Replacements in a nanobody designed against an Smr domain-containing protein

The target is an Smr domain-containing protein from unclassified Gammaproteobacteria, possibly one domain of it: MKRFQERGIECLDLHGVRHHEVEEVVLDFCLSQQNFIPLKIICGNSKKMIDLCEKSLNNSEITYQMQRYGIILITKI

The starting binder is this nanobody, numbered sequentially like the target: QVQLVESGGALVQPGGSLRLSCAASGFISGSALMRWYRQAPGKEREWVAGMIVKNNLKSYEDSVKGRFTISRDDARNTVYLQMNSLKPEDTAVYYCNVKQGTEYWGQGTQVTVSS

A model of the two together, with the target as the first chain:
């Protein structure tokens, strides 16, 4: 996975993250960066990756918006 | 419904240590976020440390990393914040927070770090 900042927004790129690692990676990013919302998670064009990311966020009841297909914006944690 | 009660706030000297406790009553979900916030006079409340119950993931704001440790006692349904190497800038009211759909807050406990 890759963490970077773009135009002042903290971003997590899930490219290369294995499916069984997604929940921990996503939740660690959200928890550790919650002082810097909004946060962006880049799932790419994989329906499976998008589903895993959304499930991870829903399981911890973290509010998000799909900004566009494969791009998730975290606005409140 | 969850109620949170913080305790352990005190006046300490710089370099000192303090352990805050947050006793939770009611059900805490495994997916809950358990967090500490602090608010200094005239400033906005800021997140300090947090953990996710079920997977024991812990995270810290940069200025407290290496000095503060969040932990949980499942048997007592209590969250702790161990604060070491305290600095005057750590002076604040510390709040316990739990999020599991609804967000719950404690009343706060005052920590003062002064010579």
């Amino acid at each position: 996975m890759k963490r970077f900042q773009e135009r002042g927004i903290e971003c997590l790129d899930l490219h290369g993250v294995r499916h069984h690692e997604v929940e921990e990676v996503v939740l660690d990013f959200c928890l550790s960066q919650q002082n810097f919302i909004p946060l962006k998670i880049i799932c790419g064009n994989s329906k499976k990756m998008i589903d895993l990311c959304e499930k991870s966020l829903n399981n911890s009841e973290i509010t998000y918006q799909m900004q566009r297909y494969g791009i998730i914006l975290i606005t409140k944690i | 419904q969850v109620q949170l009660v913080e305790s352990g706030g005190a006046l300490v000297q710089p370099g000192g240590s303090l352990r805050l406790s947050c006793a939770a009553s009611g059900f805490i979900s495994g997916s809950a976020l358990m967090r500490w916030y602090r608010q200094a006079p005239g400033k906005e409340r800021e997140w300090v440390a947090g953990m996710i119950v079920k997977n024991n993931l812990k995270s810290y704001e940069d200025s407290v990393k290496g000095r503060f440790t969040i932990s949980r006692d499942d048997a007592r349904n209590t969250v702790y914040l161990q604060m070491n190497s305290l600095k005057p800038e750590d002076t604040a009211v510390y709040y316990c927070n739990v999020k599991q759909g609804t967000e719950y807050w404690g009343q706060g406990t005052q920590v003062t770090v002064s010579s």

Every structure, and every judgment that binding rises, falls or holds, is computed rather than measured.

The first candidate changes the binder's arginine 35 to threonine, lysine 54 to arginine and lysine 58 to isoleucine. Arg35 hydrogen-bonds to the target's Gln34 and Ile77 backbone, Lys54 forms a salt bridge with target Glu23, and Lys58 grazes target Leu31. Scoring these replacements suggests poorer binding. No reliable complex emerges, so the starting sequence remains the working design. Threonine may be too short to reach arginine's partners.

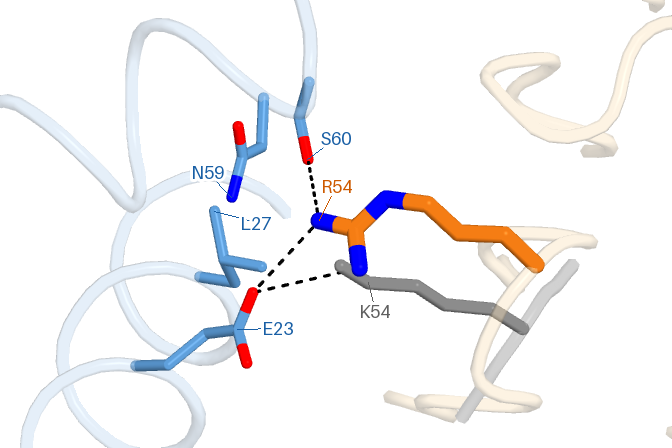
Lysine 54 to arginine near target Glu23, Leu27, Asn59 and Ser60, with the old side chain gray, the new one orange and target residues blue. Dashes in these pictures mark polar contacts in a single prediction; a bond that most other predictions lack is treated as absent in the text.

Next come glycine 50 to tyrosine, leucine 57 to phenylalanine and glutamate 103 to tryptophan. Leu57 rests against target Leu27 and Asp28, while Gly50 and Glu103 only brush target Leu31 and Lys76, respectively. With these replacements, the complex is predicted to form less readily. Its arrangement is uncertain, and the candidate is dropped. The new aromatic rings may crowd the interface.

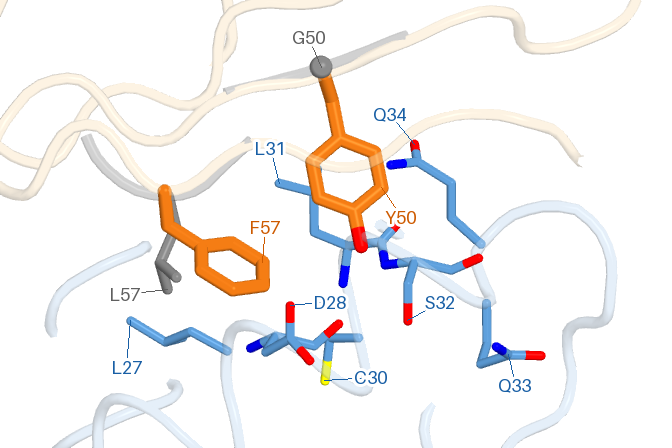
Leucine 57 to phenylalanine and glycine 50 to tyrosine, laid onto the earlier pose near target Leu27, Asp28 and Leu31.

Another candidate changes lysines 54, 58 and 99 to arginine. Lys54 pairs with target Glu23, Lys58 grazes target Leu31, and Lys99 lies against target Ile77. For predicted binding, the set is beneficial, and it becomes the working design. Arg54 keeps the salt bridge and adds hydrogen bonds to the target's Ser60 and Asn59 backbone, while Arg58 has no lasting contact. Arg99 hydrogen-bonds to the target's Thr63 and Glu61 backbone and lies along Glu61, Ile77 and the like-charged Lys76. Arginine's broad guanidinium group can serve several acceptors at once, which may explain the gain.

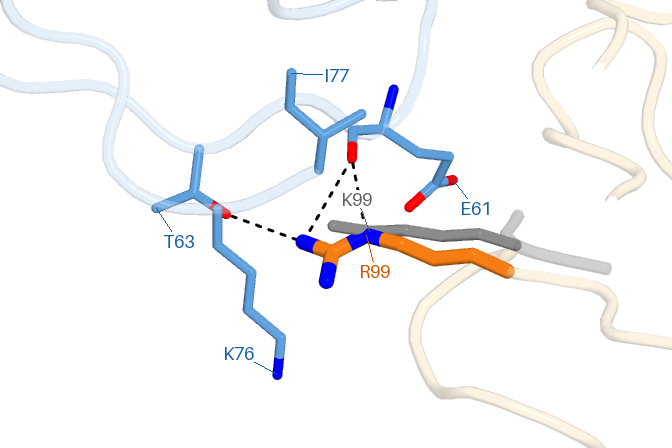
Lysine 99 to arginine, with target Glu61, Thr63, Lys76 and Ile77.

Now take leucine 57 to proline, serine 59 to glutamate and glycine 101 to arginine. Binder Leu57 covers target Glu24, Leu27 and Asp28. Binder Ser59 touches target Leu31 and Ser32, bonding to the latter's backbone, and the Gly101 backbone bonds to target Glu61. The computed verdict is a large loss. No dependable pose results, and the candidate is discarded. Proline may distort the backbone, and glutamate brings negative charge toward an acidic helix.

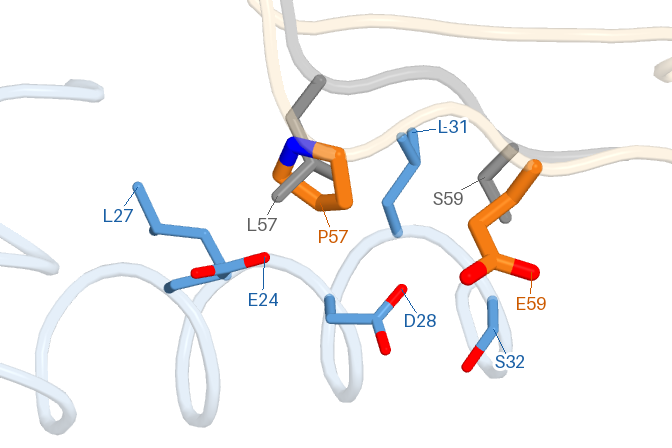
Leucine 57 to proline and serine 59 to glutamate, with target Glu24, Leu27, Asp28, Leu31 and Ser32.

Consider leucine 33 to threonine, arginine 54 to leucine and glycine 101 to glutamine. Leu33 touches target Ile77, Arg54 engages target Glu23, Asn59 and Ser60, and Gly101 bonds to target Glu61. Scoring suggests much poorer binding. The binder cannot be placed with confidence, and the working design stands. Leucine's inability to make arginine's polar contacts is one possible cause.

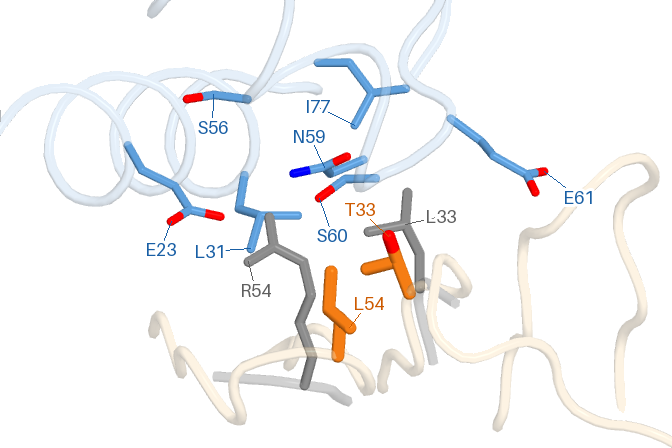
Arginine 54 to leucine and leucine 33 to threonine, with target Glu23, Asn59, Ser60 and Ile77.

A single replacement follows, isoleucine 52 to alanine, where the isoleucine sits against target Leu27 and Leu31. The complex is expected to form about as readily, and the replacement is not adopted. Alanine only skims those leucines and target Ser60. Binder Arg54 loses its hydrogen bonds, while binder Ser31 and Leu33 gain packing against target Glu61 and Leu31, respectively. These shifts may offset each other, and bulk at position 52 appears dispensable.

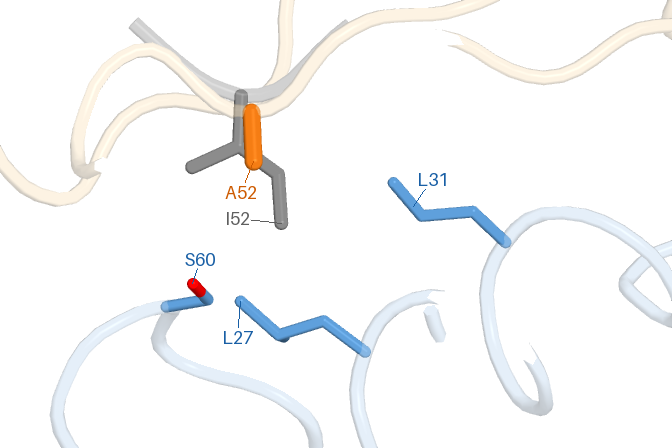
Isoleucine 52 to alanine, with target Leu27, Leu31 and Ser60.

Isoleucine 52 to alanine now comes with serine 31 to valine and asparagine 55 to serine. Ile52 touches the same leucines, Ser31 hydrogen-bonds to target Glu61, and Asn55 grazes target Leu27. For predicted binding, the combination is strongly beneficial, and it is carried forward. Ser55 hydrogen-bonds to target Glu23 as Arg54 gives up its salt bridge. Val31 makes no lasting contact, but binder Ala32 settles against target Ser60 and Glu61, and framework Tyr37 bonds to target Gln34. Since alanine alone is neutral, the gain probably needs one or both of its companions.

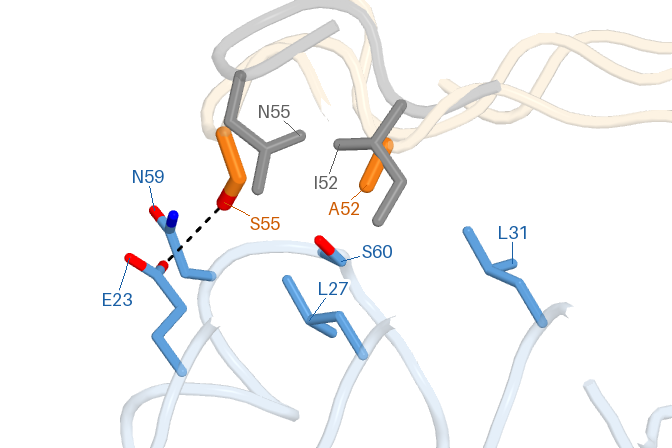
Isoleucine 52 to alanine and asparagine 55 to serine, with target Glu23, Leu27 and Leu31.

Next is arginine 35 to lysine alone. The arginine hydrogen-bonds to the target's Gln34 and Ile77 backbone. The computed verdict is a loss, so arginine stays. Lysine keeps both the bonds and the positive charge, so the contacts do not explain the result. Arginine's flat tip may simply fit better.

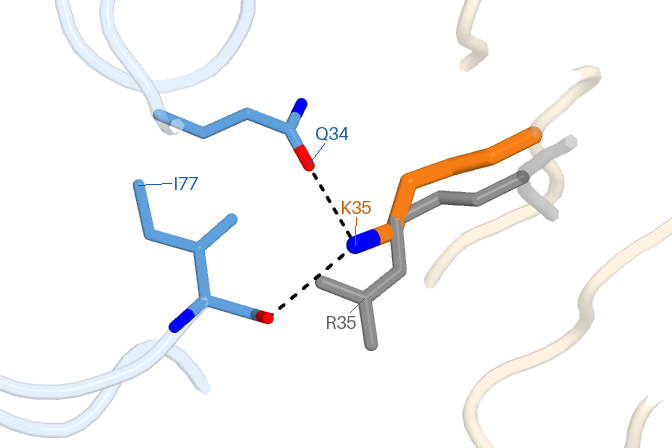
Arginine 35 to lysine, with target Gln34 and Ile77.

The following candidate has arginine 35 to asparagine, serine 59 to glycine and glutamate 103 to aspartate. Arg35 holds target Gln34 and Ile77, binder Ser59 contacts the target's Leu31 and Ser32 backbone, and Glu103 brushes target Ile77. Scoring suggests much poorer binding. There is no trustworthy pose, and nothing is kept. Shortening residues 35 and 59 plausibly removes useful contacts.

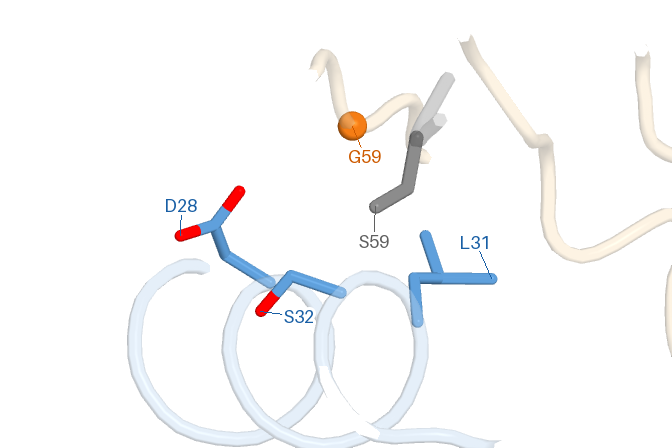
Serine 59 to glycine, with target Asp28, Leu31 and Ser32.

Leucine 57 to valine is tried by itself. In the working design, this CDR2 leucine leans on target Glu24 and Asp28. With valine, the complex is predicted to form more readily, and the replacement is kept. Val57 contacts target Glu24 and Leu27, while binder Ala52 and Ser55 pack against target Leu27 and Glu23, respectively. A compact hydrophobic side chain probably lets the loop nestle closer to the helix.

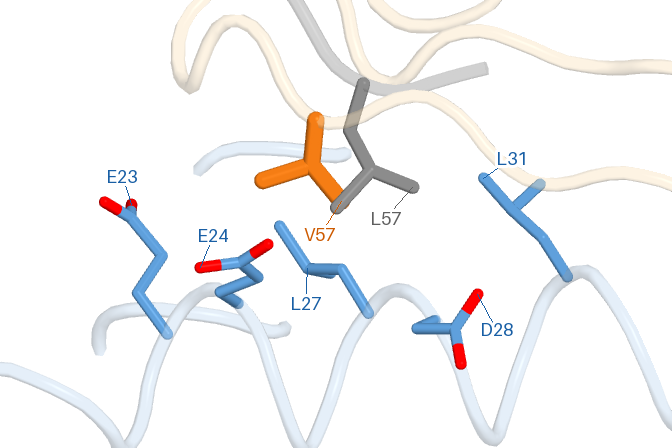
Leucine 57 to valine, with target Glu24, Leu27 and Asp28.

Now come valine 31 to serine, threonine 102 to glycine and glutamate 103 to asparagine. Val31 and Thr102 have no stable target contact, and Glu103 grazes target Ile77. For predicted binding, these are beneficial, giving a new working design. Ser31 lies against target Ser60 and Glu61 and hydrogen-bonds to the latter, while binder Arg99 gains a bond to the target's Ser60 backbone. Residues 102 and 103 make no lasting contact. Serine is the visible contributor, but indirect effects of the other replacements cannot be excluded.

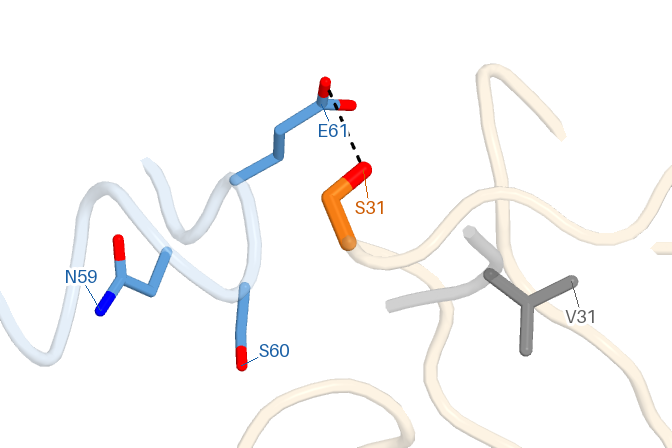
Valine 31 to serine, with the old binder laid onto the new pose beside target Asn59, Ser60 and Glu61.

Take arginine 35 to histidine, valine 57 to phenylalanine and serine 59 to histidine. Arg35 bonds to target Gln34, and Val57 touches target Glu24 and Leu27. Binder Ser59 rests on target Leu31 and bonds to the side chain and backbone of target Asp28. The computed verdict is a large loss. The pose is unresolved, and the candidate is set aside. Rings may be too bulky against this helix.

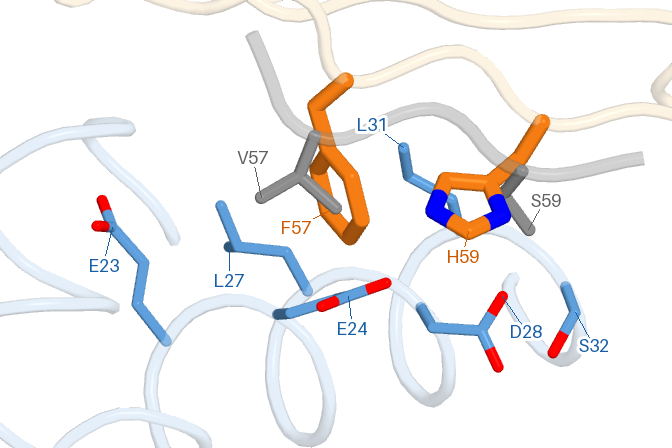
Valine 57 to phenylalanine and serine 59 to histidine, with target Glu24, Leu27, Asp28 and Leu31.

Another candidate combines serine 55 to lysine, arginine 58 to asparagine and arginine 99 to leucine. Ser55 touches target Glu23, Arg58 skims target Asp28, and Arg99 bonds to the backbone of target Ser60 and Glu61. Scoring suggests much poorer binding, and the working design stands. Lys55 gains a salt bridge to Glu23, and Asn58 still skims Asp28. Leu99 merely rests on Glu61, and binder Ser31 loses its hold on the same loop. Those losses apparently outweigh the new charge pair.

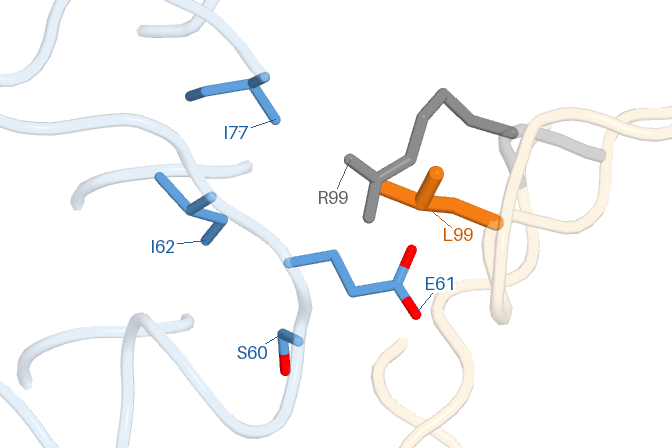
Arginine 99 to leucine, with target Ser60, Glu61, Ile62 and Ile77.

Next are serine 31 to glycine, arginine 35 to glycine and glycine 50 to aspartate. Ser31 engages target Ser60 and Glu61, Arg35 bonds to target Gln34, and Gly50 brushes target Leu31. The complex is expected to form far less readily. No convincing pose appears, and the candidate is dropped. It removes hydrogen-bonding side chains and may bury a charge beside a leucine.

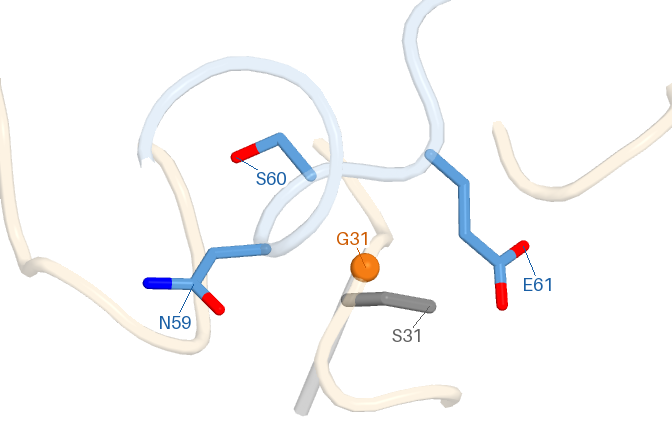
Serine 31 to glycine, laid onto the earlier pose near target Asn59, Ser60 and Glu61.

Consider arginine 54 to lysine, valine 57 to glutamate and arginine 99 to lysine. Arg54 touches target Asn59, Val57 touches target Glu24 and Leu27, and Arg99 bonds to the target's Ser60 and Glu61 backbone. For predicted binding, the set is strongly detrimental and is not kept. Both lysines preserve the arginines' contacts, but Glu57 leaves Leu27 and sits near the negative Glu24. Repulsion is a likely contributor.

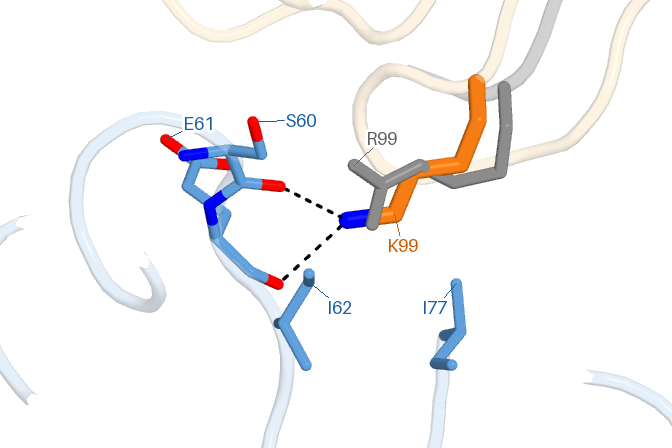
Arginine 99 to lysine, with target Ser60, Glu61, Ile62 and Ile77.

Arginine 99 to lysine is then combined with alanine 52 to valine and serine 55 to threonine. Arg99 holds the same backbone, Ala52 skims target Leu27, Leu31 and Ser60, and Ser55 touches target Glu23. The computed verdict is a large loss, leaving the working design unchanged. Val52 packs against Leu27 and Thr55 against Glu23. Lys99 keeps the Glu61 bond and reaches target Ile77 but releases Ser60. Such modest changes do not account for so large a drop, although lysine 99 is shared with the previous candidate.

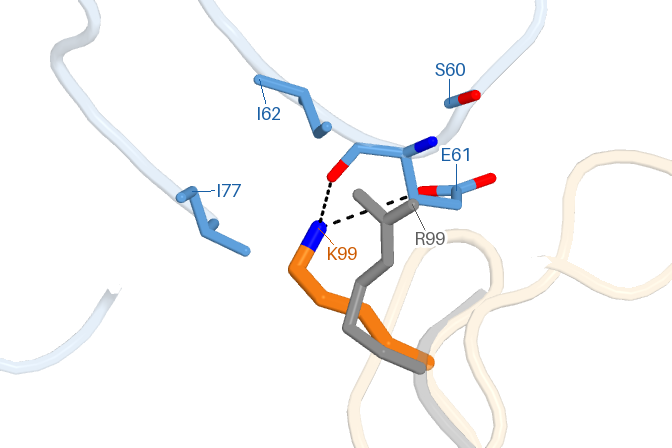
Arginine 99 to lysine, with target Ser60, Glu61 and Ile77.

Now take glycine 30 to alanine, serine 31 to isoleucine and arginine 99 to tyrosine. Gly30 grazes target Asn59, while Ser31 and Arg99 both engage target Ser60 and Glu61. Scoring suggests roughly unchanged binding, so the working design is retained. Ala30 has no lasting contact. Ile31 covers target Asn59 through Glu61 and makes a backbone-to-backbone bond with Glu61, while Tyr99 lies against Glu61 and target Ile77. Packing and backbone bonds seem to compensate for the lost side-chain hydrogen bonds.

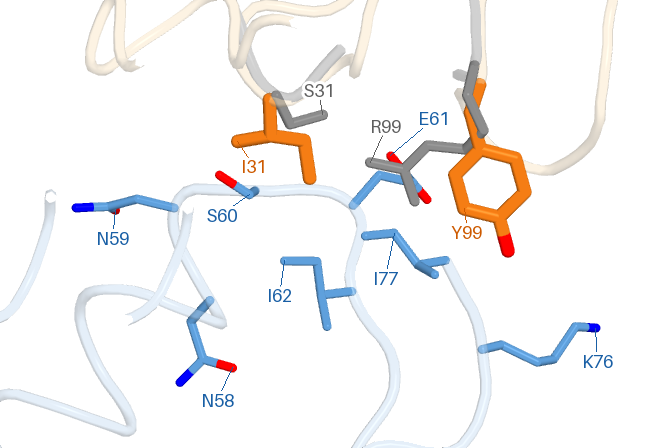
Serine 31 to isoleucine and arginine 99 to tyrosine, with target Asn59, Ser60, Glu61 and Ile77.

A further candidate has serine 31 to glutamate, glycine 50 to serine and serine 55 to glycine. Ser31 engages target Ser60 and Glu61, Gly50 brushes target Leu31, and Ser55 touches target Glu23. The complex is predicted to form far less readily, and the candidate is discarded. Ser50 packs against Leu31 and bonds to target Gln34, but Gly55 loses contact, and Glu31 shifts to target Asn59, close to the like-charged Glu23. Repulsion and the lost Glu61 bond may be responsible.

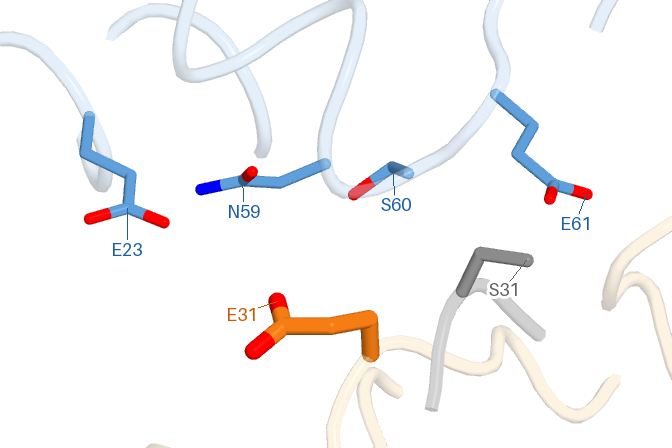
Serine 31 to glutamate, with target Glu23, Asn59, Ser60 and Glu61.

The best design overall has a confidently modelled interface and is predicted to bind far better than the start. It carries Ala52, Arg54, Ser55, Val57, Arg58, Arg99, Gly102 and Asn103, with Ser31 restored: QVQLVESGGALVQPGGSLRLSCAASGFISGSALMRWYRQAPGKEREWVAGMAVRSNVRSYEDSVKGRFTISRDDARNTVYLQMNSLKPEDTAVYYCNVRQGGNYWGQGTQVTVSS

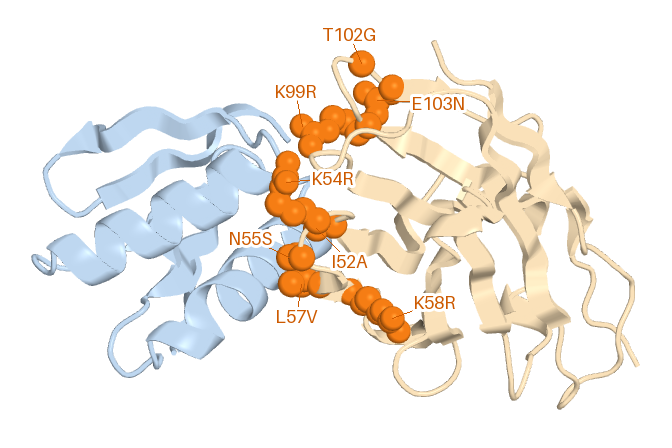
The final complex, with the target pale blue, the binder pale orange and side chains that differ from the start as orange spheres.

Along the target helix from Glu23 to Ser32, the predictions favor compact binder residues: serine 55 at Glu23, valine 57 at Glu24 and Leu27, and serine 59 at Asp28 and Leu31. Binder Leu33 and Trp47 add hydrophobic cover over target Leu31, while Arg35 and Tyr37 hydrogen-bond to target Gln34. The target's Asn59 to Glu61 stretch is met by binder Arg54, Ser31 and Arg99, though isoleucine 31 with tyrosine 99 does about as well. Arginine 35 over lysine and valine 57 over leucine are the best-supported preferences, because each is tested alone.

The predictions argue against replacing Arg35, placing acidic residues at binder positions 31, 57 or 59 near the target's carboxylates, and putting rings at 50, 57 or 59. They also disfavor lysine or leucine at 99. Most of these cautions rest on combined replacements, so blame for any one residue remains an inference.